# Designing a nanobody against an Hpt domain-containing protein from Oligoflexales

Target sequence: MLIEVDKELEDVFPVYIRNRQEDLMNLEISLERKDFDVLKQIGHKVAGNAAGYGLQDLGKFAKDLESSAADKKLDECQKLVVQMKDYIKGLELKFV

Starting nanobody, numbered sequentially: EVQLVESGGGLVQAGGSLRLSCVASGINISGRIMAWYRQPPGNERDWVATIVNKGTAEADSVKGRFTVSRDNAKNTLYLQMNSLEPEDTATYYCWDQKTDIWGQGTLVTVSS

Structure prediction before any mutation:
Amino acid sequence: MLIEVDKELEDVFPVYIRNRQEDLMNLEISLERKDFDVLKQIGHKVAGNAAGYGLQDLGKFAKDLESSAADKKLDECQKLVVQMKDYIKGLELKFV
Amino acid sequence: EVQLVESGGGLVQAGGSLRLSCVASGINISGRIMAWYRQPPGNERDWVATIVNKGTAEADSVKGRFTVSRDNAKNTLYLQMNSLEPEDTATYYCWDQKTDIWGQGTLVTVSS
């Protein structure tokens, strides 16, 4: 999926992406532990920052994750973490 | 088939420099999100540096000493390592995010 990102973000995008990869690892651990508080916290954080980097769909998945974790819906959380992982894995970026 | 092959590791004294190479086949590395990781002896794999198009980020422990870059014409990712310290001793791995493929690693040993 090709995402067009403001060129002024090019220098900060690598640290942003590295942090999301770490978040995905923590989300997978939290699913195994059924730690809904951590799932909710990471969902909230990513929902708040993703749109500023042009990653609107990631932000939507993260907001749904926050909500599903608050409701302790493990199966929905699992689906949303997979969607977030697949979204990040499939990123192709063009800085314009 | 996608392959990443690291090279350039070896024995170097503290304060020295090495340049690691990661040659890719089966993919075009241009514009891809790629990274270097390292695994110190007896420890887990640690993040070293990430490149996104031309932008880079490095772990705090190597910032200012290590530089990640790529040569699209040679389909090769590089890690320039300067001011090496014994704590940099590790096997260094190249990683491609999209395929989740790792190279075989190249050993760097820094002696005091």
């Amino acid at each position: 999926m090709l995402i067009e990102v403001d060129k002024e973000l090019e220098d900060v995008f690598p640290v942003y992406i590295r942090n999301r990869q770490e978040d995905l690892m923590n989300l997978e651990i939290s699913l195994e532990r059924k730690d809904f508080d951590v799932l909710k916290q990471i969902g909230h954080k990513v929902a708040g920052n993703a749109a500023g980097y042009g990653l609107q769909d990631l932000g939507k998945f993260a907001k749904d994750l926050e909500s599903s974790a608050a409701d302790k819906k493990l199966d929905e959380c699992q689906k949303l973490v997979v969607q977030m992982k697949d979204y990040i894995k499939g990123l192709e970026l063009k800085f314009v | 088939e996608v392959q990443l092959v690291e090279s350039g590791g070896g024995l170097v004294q503290a304060g020295g420099s090495l340049r690691l190479s990661c040659v890719a086949s089966g993919i075009n590395i241009s514009g891809r999100i790629m990274a270097w990781y390292r695994q110190p002896p007896g420890n887990e794999r640690d993040w070293v540096a990430t490149i996104v198009n031309k932008g880079t980020a490095e772990a705090d422990s190597v910032k200012g000493r290590f530089t990640v870059s790529r040569d699209n014409a040679k389909n090769t990712l590089y890690l320039q390592m300067n001011s090496l310290e014994p704590e940099d001793t590790a096997t260094y791995y190249c990683w491609d995010q999209k395929t989740d493929i790792w190279g075989q690693g190249t050993l760097v040993t820094v002696s005091s």

Every structure and binding outcome here comes from computation, not measurement.

## Isoleucine in place of Val52, glutamine in place of Gly55

Does the nanobody's CDR2 loop benefit from larger side chains? Val52 rests against the target's Pro14 and Phe95, while Gly55 grazes Glu10 and Pro14.

Prediction: Binding is weaker, and the complex has no reliable pose. Either replacement might crowd the area around the target's Pro14. The starting nanobody remains the working design.

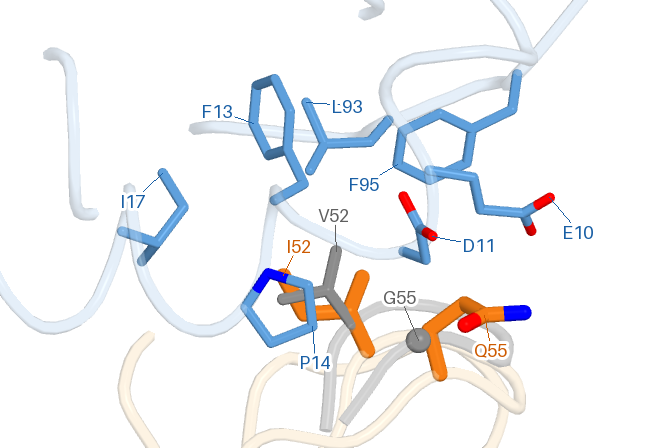
Isoleucine 52 and glutamine 55 near target Glu10, Pro14 and Phe95, with old side chains gray, new ones orange and target residues blue. These views use one predicted model apiece and draw its polar contacts as dashes; the description keeps to bonds found in a majority of the models.

## Tyrosine in place of Ala57, asparagine in place of Gln97

What about enlarging one residue and shortening another? Ala57 touches the target's Pro14 and Val15. Gln97, in CDR3, hydrogen-bonds to the target's Gln21 and Ile88 backbone.

Prediction: The design ranks far worse, with its placement uncertain. Tyrosine may be too large for alanine's spot, though the two effects cannot be separated.

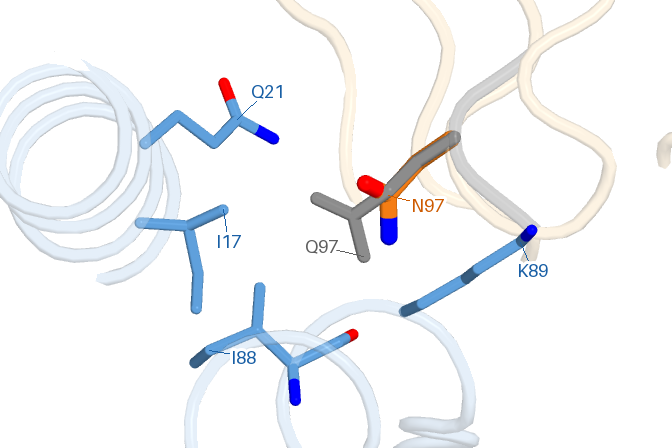
Asparagine 97 overlaid on the earlier pose, beside target Gln21 and Ile88.

## Phenylalanine in place of Gly55, arginine in place of Gln97

Can an aromatic ring build on Gly55's faint contacts, while arginine takes over Gln97's hydrogen bonds to the target?

Prediction: Binding is much weaker, and no convincing complex forms. Arginine may fit poorly, bringing length and positive charge near the target's Lys85 and Lys89. The ring could also contribute.

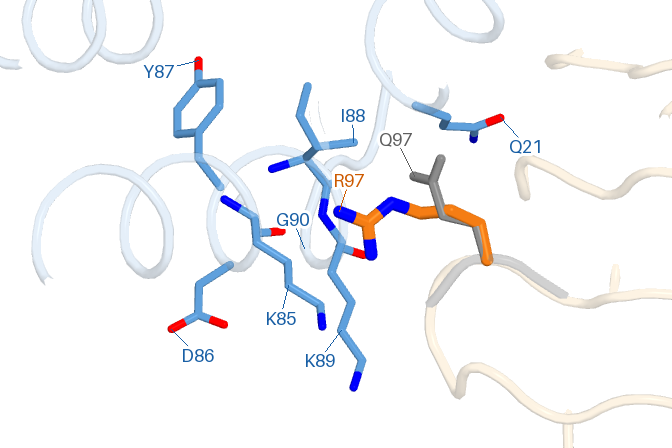
Arginine 97 overlaid on the earlier pose, near target Gln21, Lys85, Ile88 and Lys89.

## Serine in place of Ile33, arginine in place of Lys98

Ile33, in CDR1, lies against the target's Ile17, and Lys98 forms a salt bridge with its Glu92. Can a small polar residue and a different positive one do these jobs?

Prediction: This pair is predicted to bind far worse, without a dependable pose. Arginine keeps the charge, so losing isoleucine's hydrophobic contact seems the likelier cause.

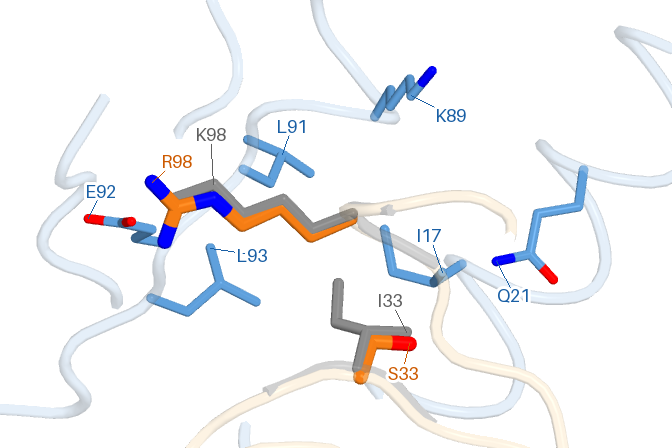
Serine 33 and arginine 98 overlaid on the earlier pose, near target Ile17 and Glu92.

## Leucine in place of Ile33, glutamate in place of Lys98

What if the residue facing the target's Ile17 stays hydrophobic, while the one facing its Glu92 reverses charge?

Prediction: Binding is greatly impaired, and the docking is unresolved. Glutamate could repel the target's Glu92, and leucine's different branching may not suit Ile17.

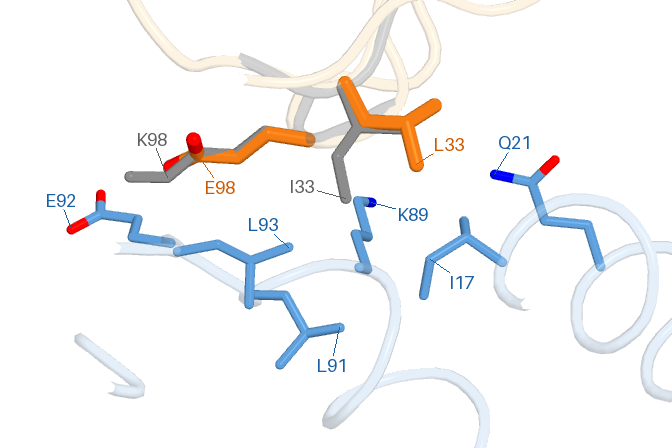
Leucine 33 and glutamate 98 overlaid on the earlier pose, near target Ile17 and Glu92.

## Valine in place of Thr56, tryptophan in place of Asp100

Thr56 only brushes the target's Asp11 and Pro14, and Asp100 its Lys89. What do hydrophobic residues do at these margins?

Prediction: The design is predicted to bind far more tightly and becomes the working design. Trp100 lies against the target's Leu24, Lys85 and Lys89, while Val56 merely skims Pro14. Tryptophan probably supplies the gain, since its broad ring can cover both leucine and the carbon stems of the lysines. The gain comes despite the nanobody's Asn53 no longer packing against the target's Glu10, and Lys54 losing its backbone hydrogen bond there.

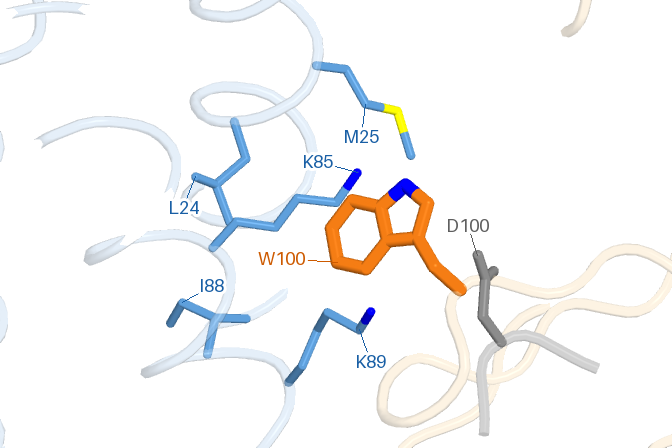
Tryptophan in place of Asp100, with target Leu24, Met25, Lys85 and Lys89.

## Glutamine in place of Asn53, leucine in place of Gly55

Asn53 hydrogen-bonds to the target's Glu10, and Gly55 hardly reaches its Pro14. Does extending both help?

Prediction: Binding is stronger, and both replacements enter the working design. Gln53 hydrogen-bonds to the backbone of the target's Leu93 and touches Phe95, while Leu55 meets Glu10 and Phe95. Glutamine's extra carbon seems to bring the target's strand within reach, and leucine adds packing where glycine had no side chain. Either or both may account for the gain.

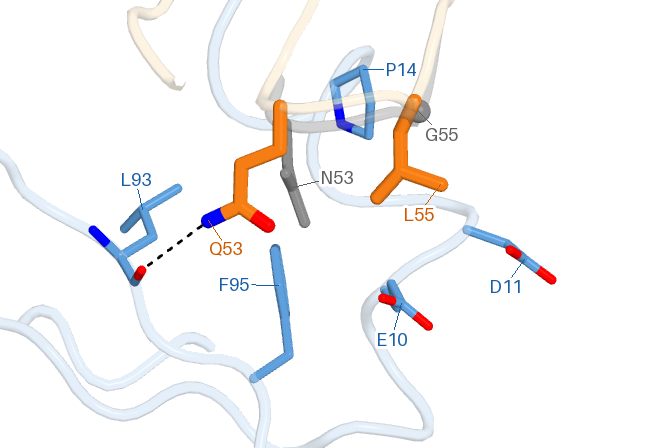
Glutamine 53 and leucine 55 with target Glu10, Leu93 and Phe95.

## Isoleucine in place of Thr50, aspartate in place of Leu55

Thr50 lightly contacts the target's Pro14, Ile17, Arg18 and Gln21, and Leu55 sits against Glu10 and Phe95. What happens when the first turns hydrophobic and the second acidic?

Prediction: The design ranks far worse. Ile50 presses against the target's Pro14 and Arg18, but Asp55 loses Phe95 and puts a negative charge beside Glu10 and Asp11. That repulsion plausibly outweighs a new salt bridge from the nanobody's Lys54 to Glu10. Ala57 and Trp100 also lose the target's Val15 and Leu24, respectively.

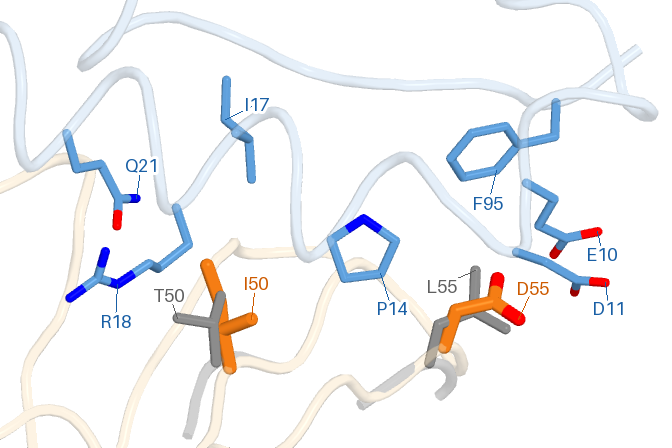
Isoleucine 50 and aspartate 55 with target Glu10, Asp11, Pro14 and Arg18.

## Threonine in place of Ile33, aspartate in place of Trp95

Can smaller polar residues stand in for Ile33, against the target's Ile17, and Trp95, against its Gln21 and Met25?

Prediction: Binding is far weaker, with no trustworthy pose. Both replacements remove nonpolar surface, which probably leaves this stretch of target helix poorly covered.

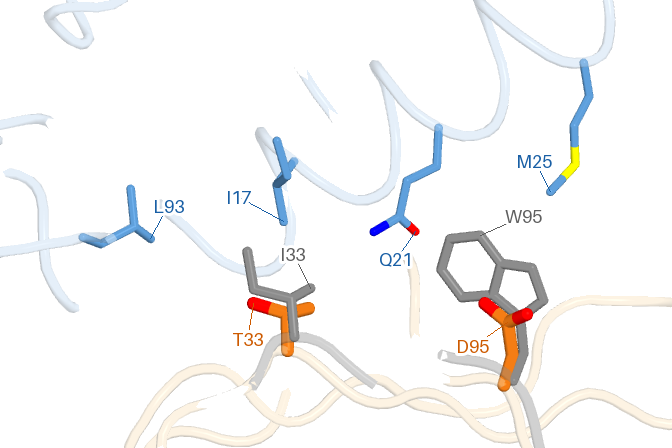
Threonine 33 and aspartate 95 overlaid on the earlier pose, near target Ile17, Gln21 and Met25.

## Leucine in place of Lys98, leucine in place of Trp100

Lys98 pairs with the target's Glu92, and Trp100 spans its Leu24, Met25, Lys85 and Lys89. Is leucine enough at both sites?

Prediction: The design is predicted to bind much more weakly, and its position is unclear. Leucine can neither form a salt bridge nor match tryptophan's area, so either loss could matter.

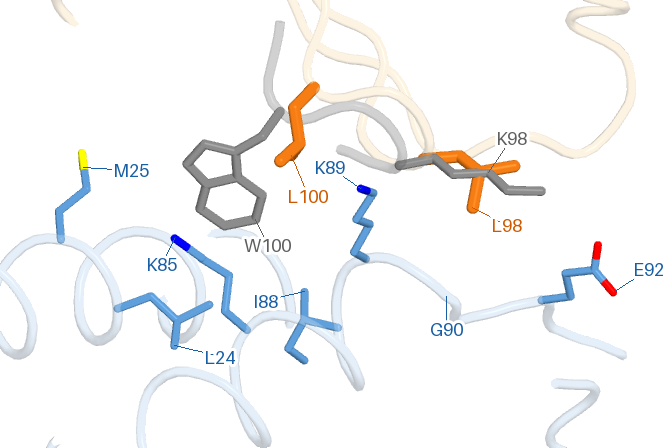
Leucines 98 and 100 near target Leu24, Met25, Lys89 and Glu92.

## Tyrosine in place of Ile33, leucine in place of Thr50

Is there room for more bulk where Ile33 meets the target's Ile17 and Thr50 skims the same helix?

Prediction: The pair severely impairs binding, and no pose is well supported. Crowding is one possibility. Serine, leucine, threonine and tyrosine at nanobody position 33 all accompany large losses, suggesting a preference for isoleucine's shape, although each comes with a second replacement.

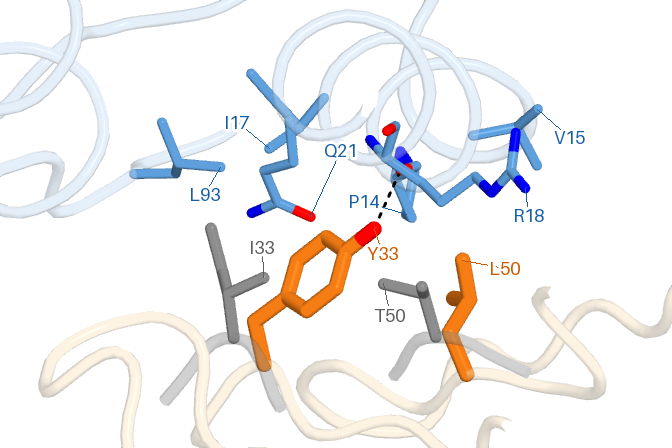
Tyrosine 33 and leucine 50 near target Pro14, Ile17, Arg18 and Gln21.

## Valine in place of Leu55, asparagine in place of Gln97

Leu55 contacts the target's Glu10 and Phe95, while Gln97 touches and hydrogen-bonds to Gln21 and Ile88. What does trimming a carbon from each do?

Prediction: The design is predicted to bind better and takes over as the working design. Val55 trades the target's Phe95 for Asp11 and Pro14, keeping Glu10. Asn97 retains both hydrogen bonds with less packing, and the nanobody's Thr50 settles against the target's Pro14. The shorter side chains may allow a snugger fit. Asparagine's success here also casts suspicion on Tyr57 in their earlier pairing, though the background differs.

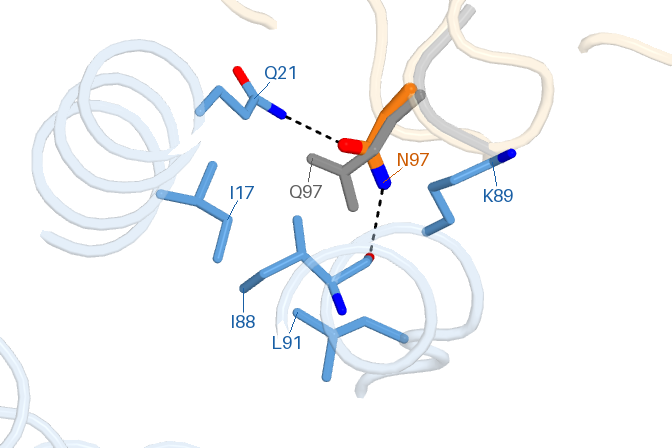
Asparagine in place of Gln97, with target Gln21 and Ile88.

## Serine in place of Val52, aspartate in place of Asn97

Val52 nestles against the target's Pro14 and Phe95, and Asn97 bonds to Gln21 and the Ile88 backbone. Can more polar residues of similar size substitute?

Prediction: Binding is much weaker, leaving the arrangement of the complex in doubt. Serine offers less hydrophobic surface, and aspartate lacks the amide group that can donate a hydrogen bond to a backbone carbonyl. Either could explain the drop.

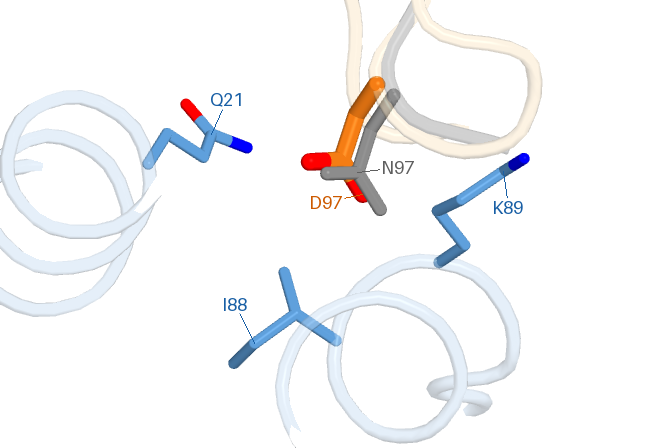
Aspartate 97 overlaid on the earlier pose, beside target Gln21 and Ile88.

## Arginine in place of Val52, valine in place of Thr99

What if a positive charge takes Val52's spot by the target's Pro14 and Phe95, while Thr99, which just reaches the target's Lys89, loses its hydroxyl?

Prediction: The design ranks far worse and docks differently. Arg52 forms salt bridges with the target's Glu10 and Asp11, and Val99 makes no consistent contact. The charge pairs apparently cannot make up for the original hydrophobic fit.

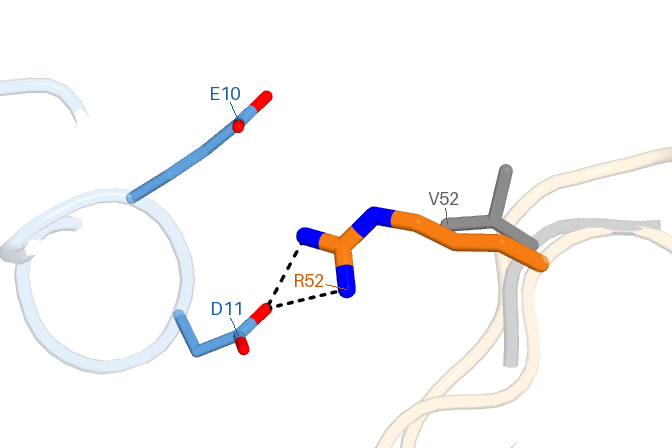
Arginine in place of Val52 near target Glu10 and Asp11, with the earlier nanobody overlaid on this design's pose.

## Glycine in place of Val55, arginine in place of Lys98

Val55 touches the target's Glu10, Asp11 and Pro14, whereas Lys98 now only grazes its Lys89 and Glu92. What follows from removing one side chain and extending the other?

Prediction: The design is predicted to bind worse. Arg98 makes a salt bridge with the target's Glu92, but Gly55 keeps only faint contact with Glu10 and Pro14, and the nanobody's Trp95 loses the target's Met25. The lost packing seems to count for more than the bridge.

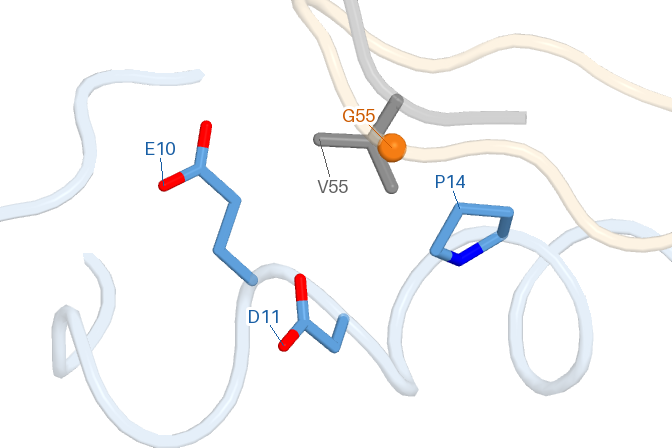
Glycine in place of Val55, with target Glu10, Asp11 and Pro14.

## Proline in place of Val55, aspartate in place of Trp100

Can proline cover Val55's patch, and aspartate serve where Trp100 meets the target's Gln21, Leu24, Met25, Lys85 and Lys89?

Prediction: Binding is far weaker. Pro55 keeps the target's Glu10 and Pro14, but Asp100 scarcely reaches the two lysines, despite their opposite charge. Thr50 and Trp95 also lose their packing against the target's Pro14 and Met25, respectively. Removing tryptophan is the likelier cause, though proline may also strain its loop.

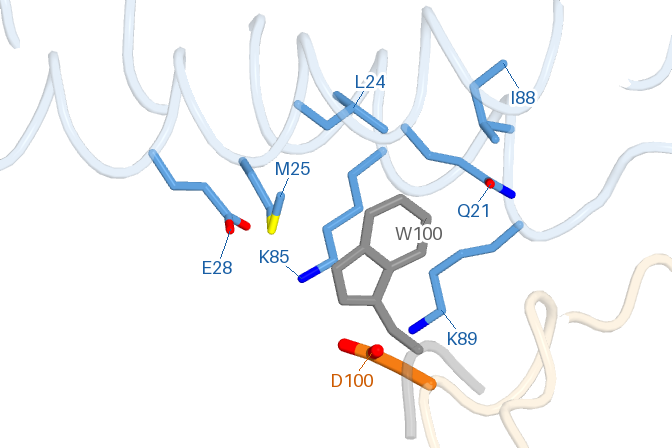
Aspartate in place of Trp100, with target Gln21, Leu24, Met25, Lys85 and Lys89.

## The best design

The best design is the working design carrying Gln53, Val55, Val56, Asn97 and Trp100. It ranks far better than the start, and its interface is predicted with confidence.

Its sequence: EVQLVESGGGLVQAGGSLRLSCVASGINISGRIMAWYRQPPGNERDWVATIVQKVVAEADSVKGRFTVSRDNAKNTLYLQMNSLEPEDTATYYCWDNKTWIWGQGTLVTVSS

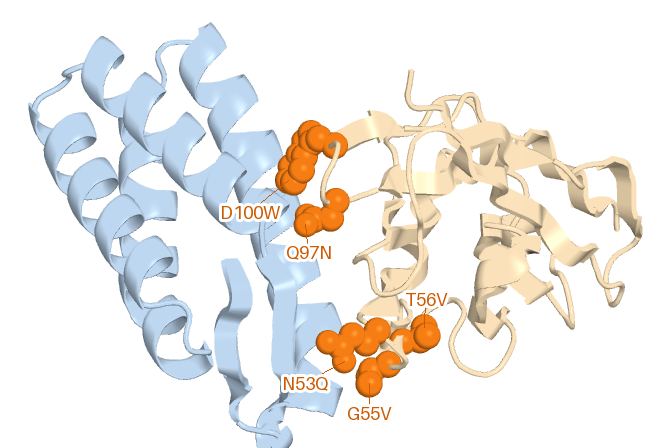
The final complex, with the target pale blue, the nanobody pale orange and side chains that differ from the start as orange spheres.

## What this target wants from a binder

The predictions favor broad aromatic coverage of the target's helices. The nanobody's Trp100 spans Gln21, Leu24, Met25, Lys85 and Lys89, with Trp95 and framework Trp102 joining it at Met25. Framework Trp47 covers the target's Arg18.

Around the target's Pro14, they favor compact, uncharged side chains: Thr50, Val52, Val55 and Ala57. Nearby, Ile33 supplies a branched hydrophobic partner for the target's Ile17. Neutral amides suit the target's backbone, with Gln53 bonding to Leu93, and Asn97 to Ile88 as well as to Gln21.

The predictions disfavor negative charge beside the target's Glu10 and Asp11, shrinking Trp95 or Trp100, replacing Ile33 or Val52, and giving up packing for salt bridges. Because the replacements come in pairs, these preferences for individual positions remain inferences.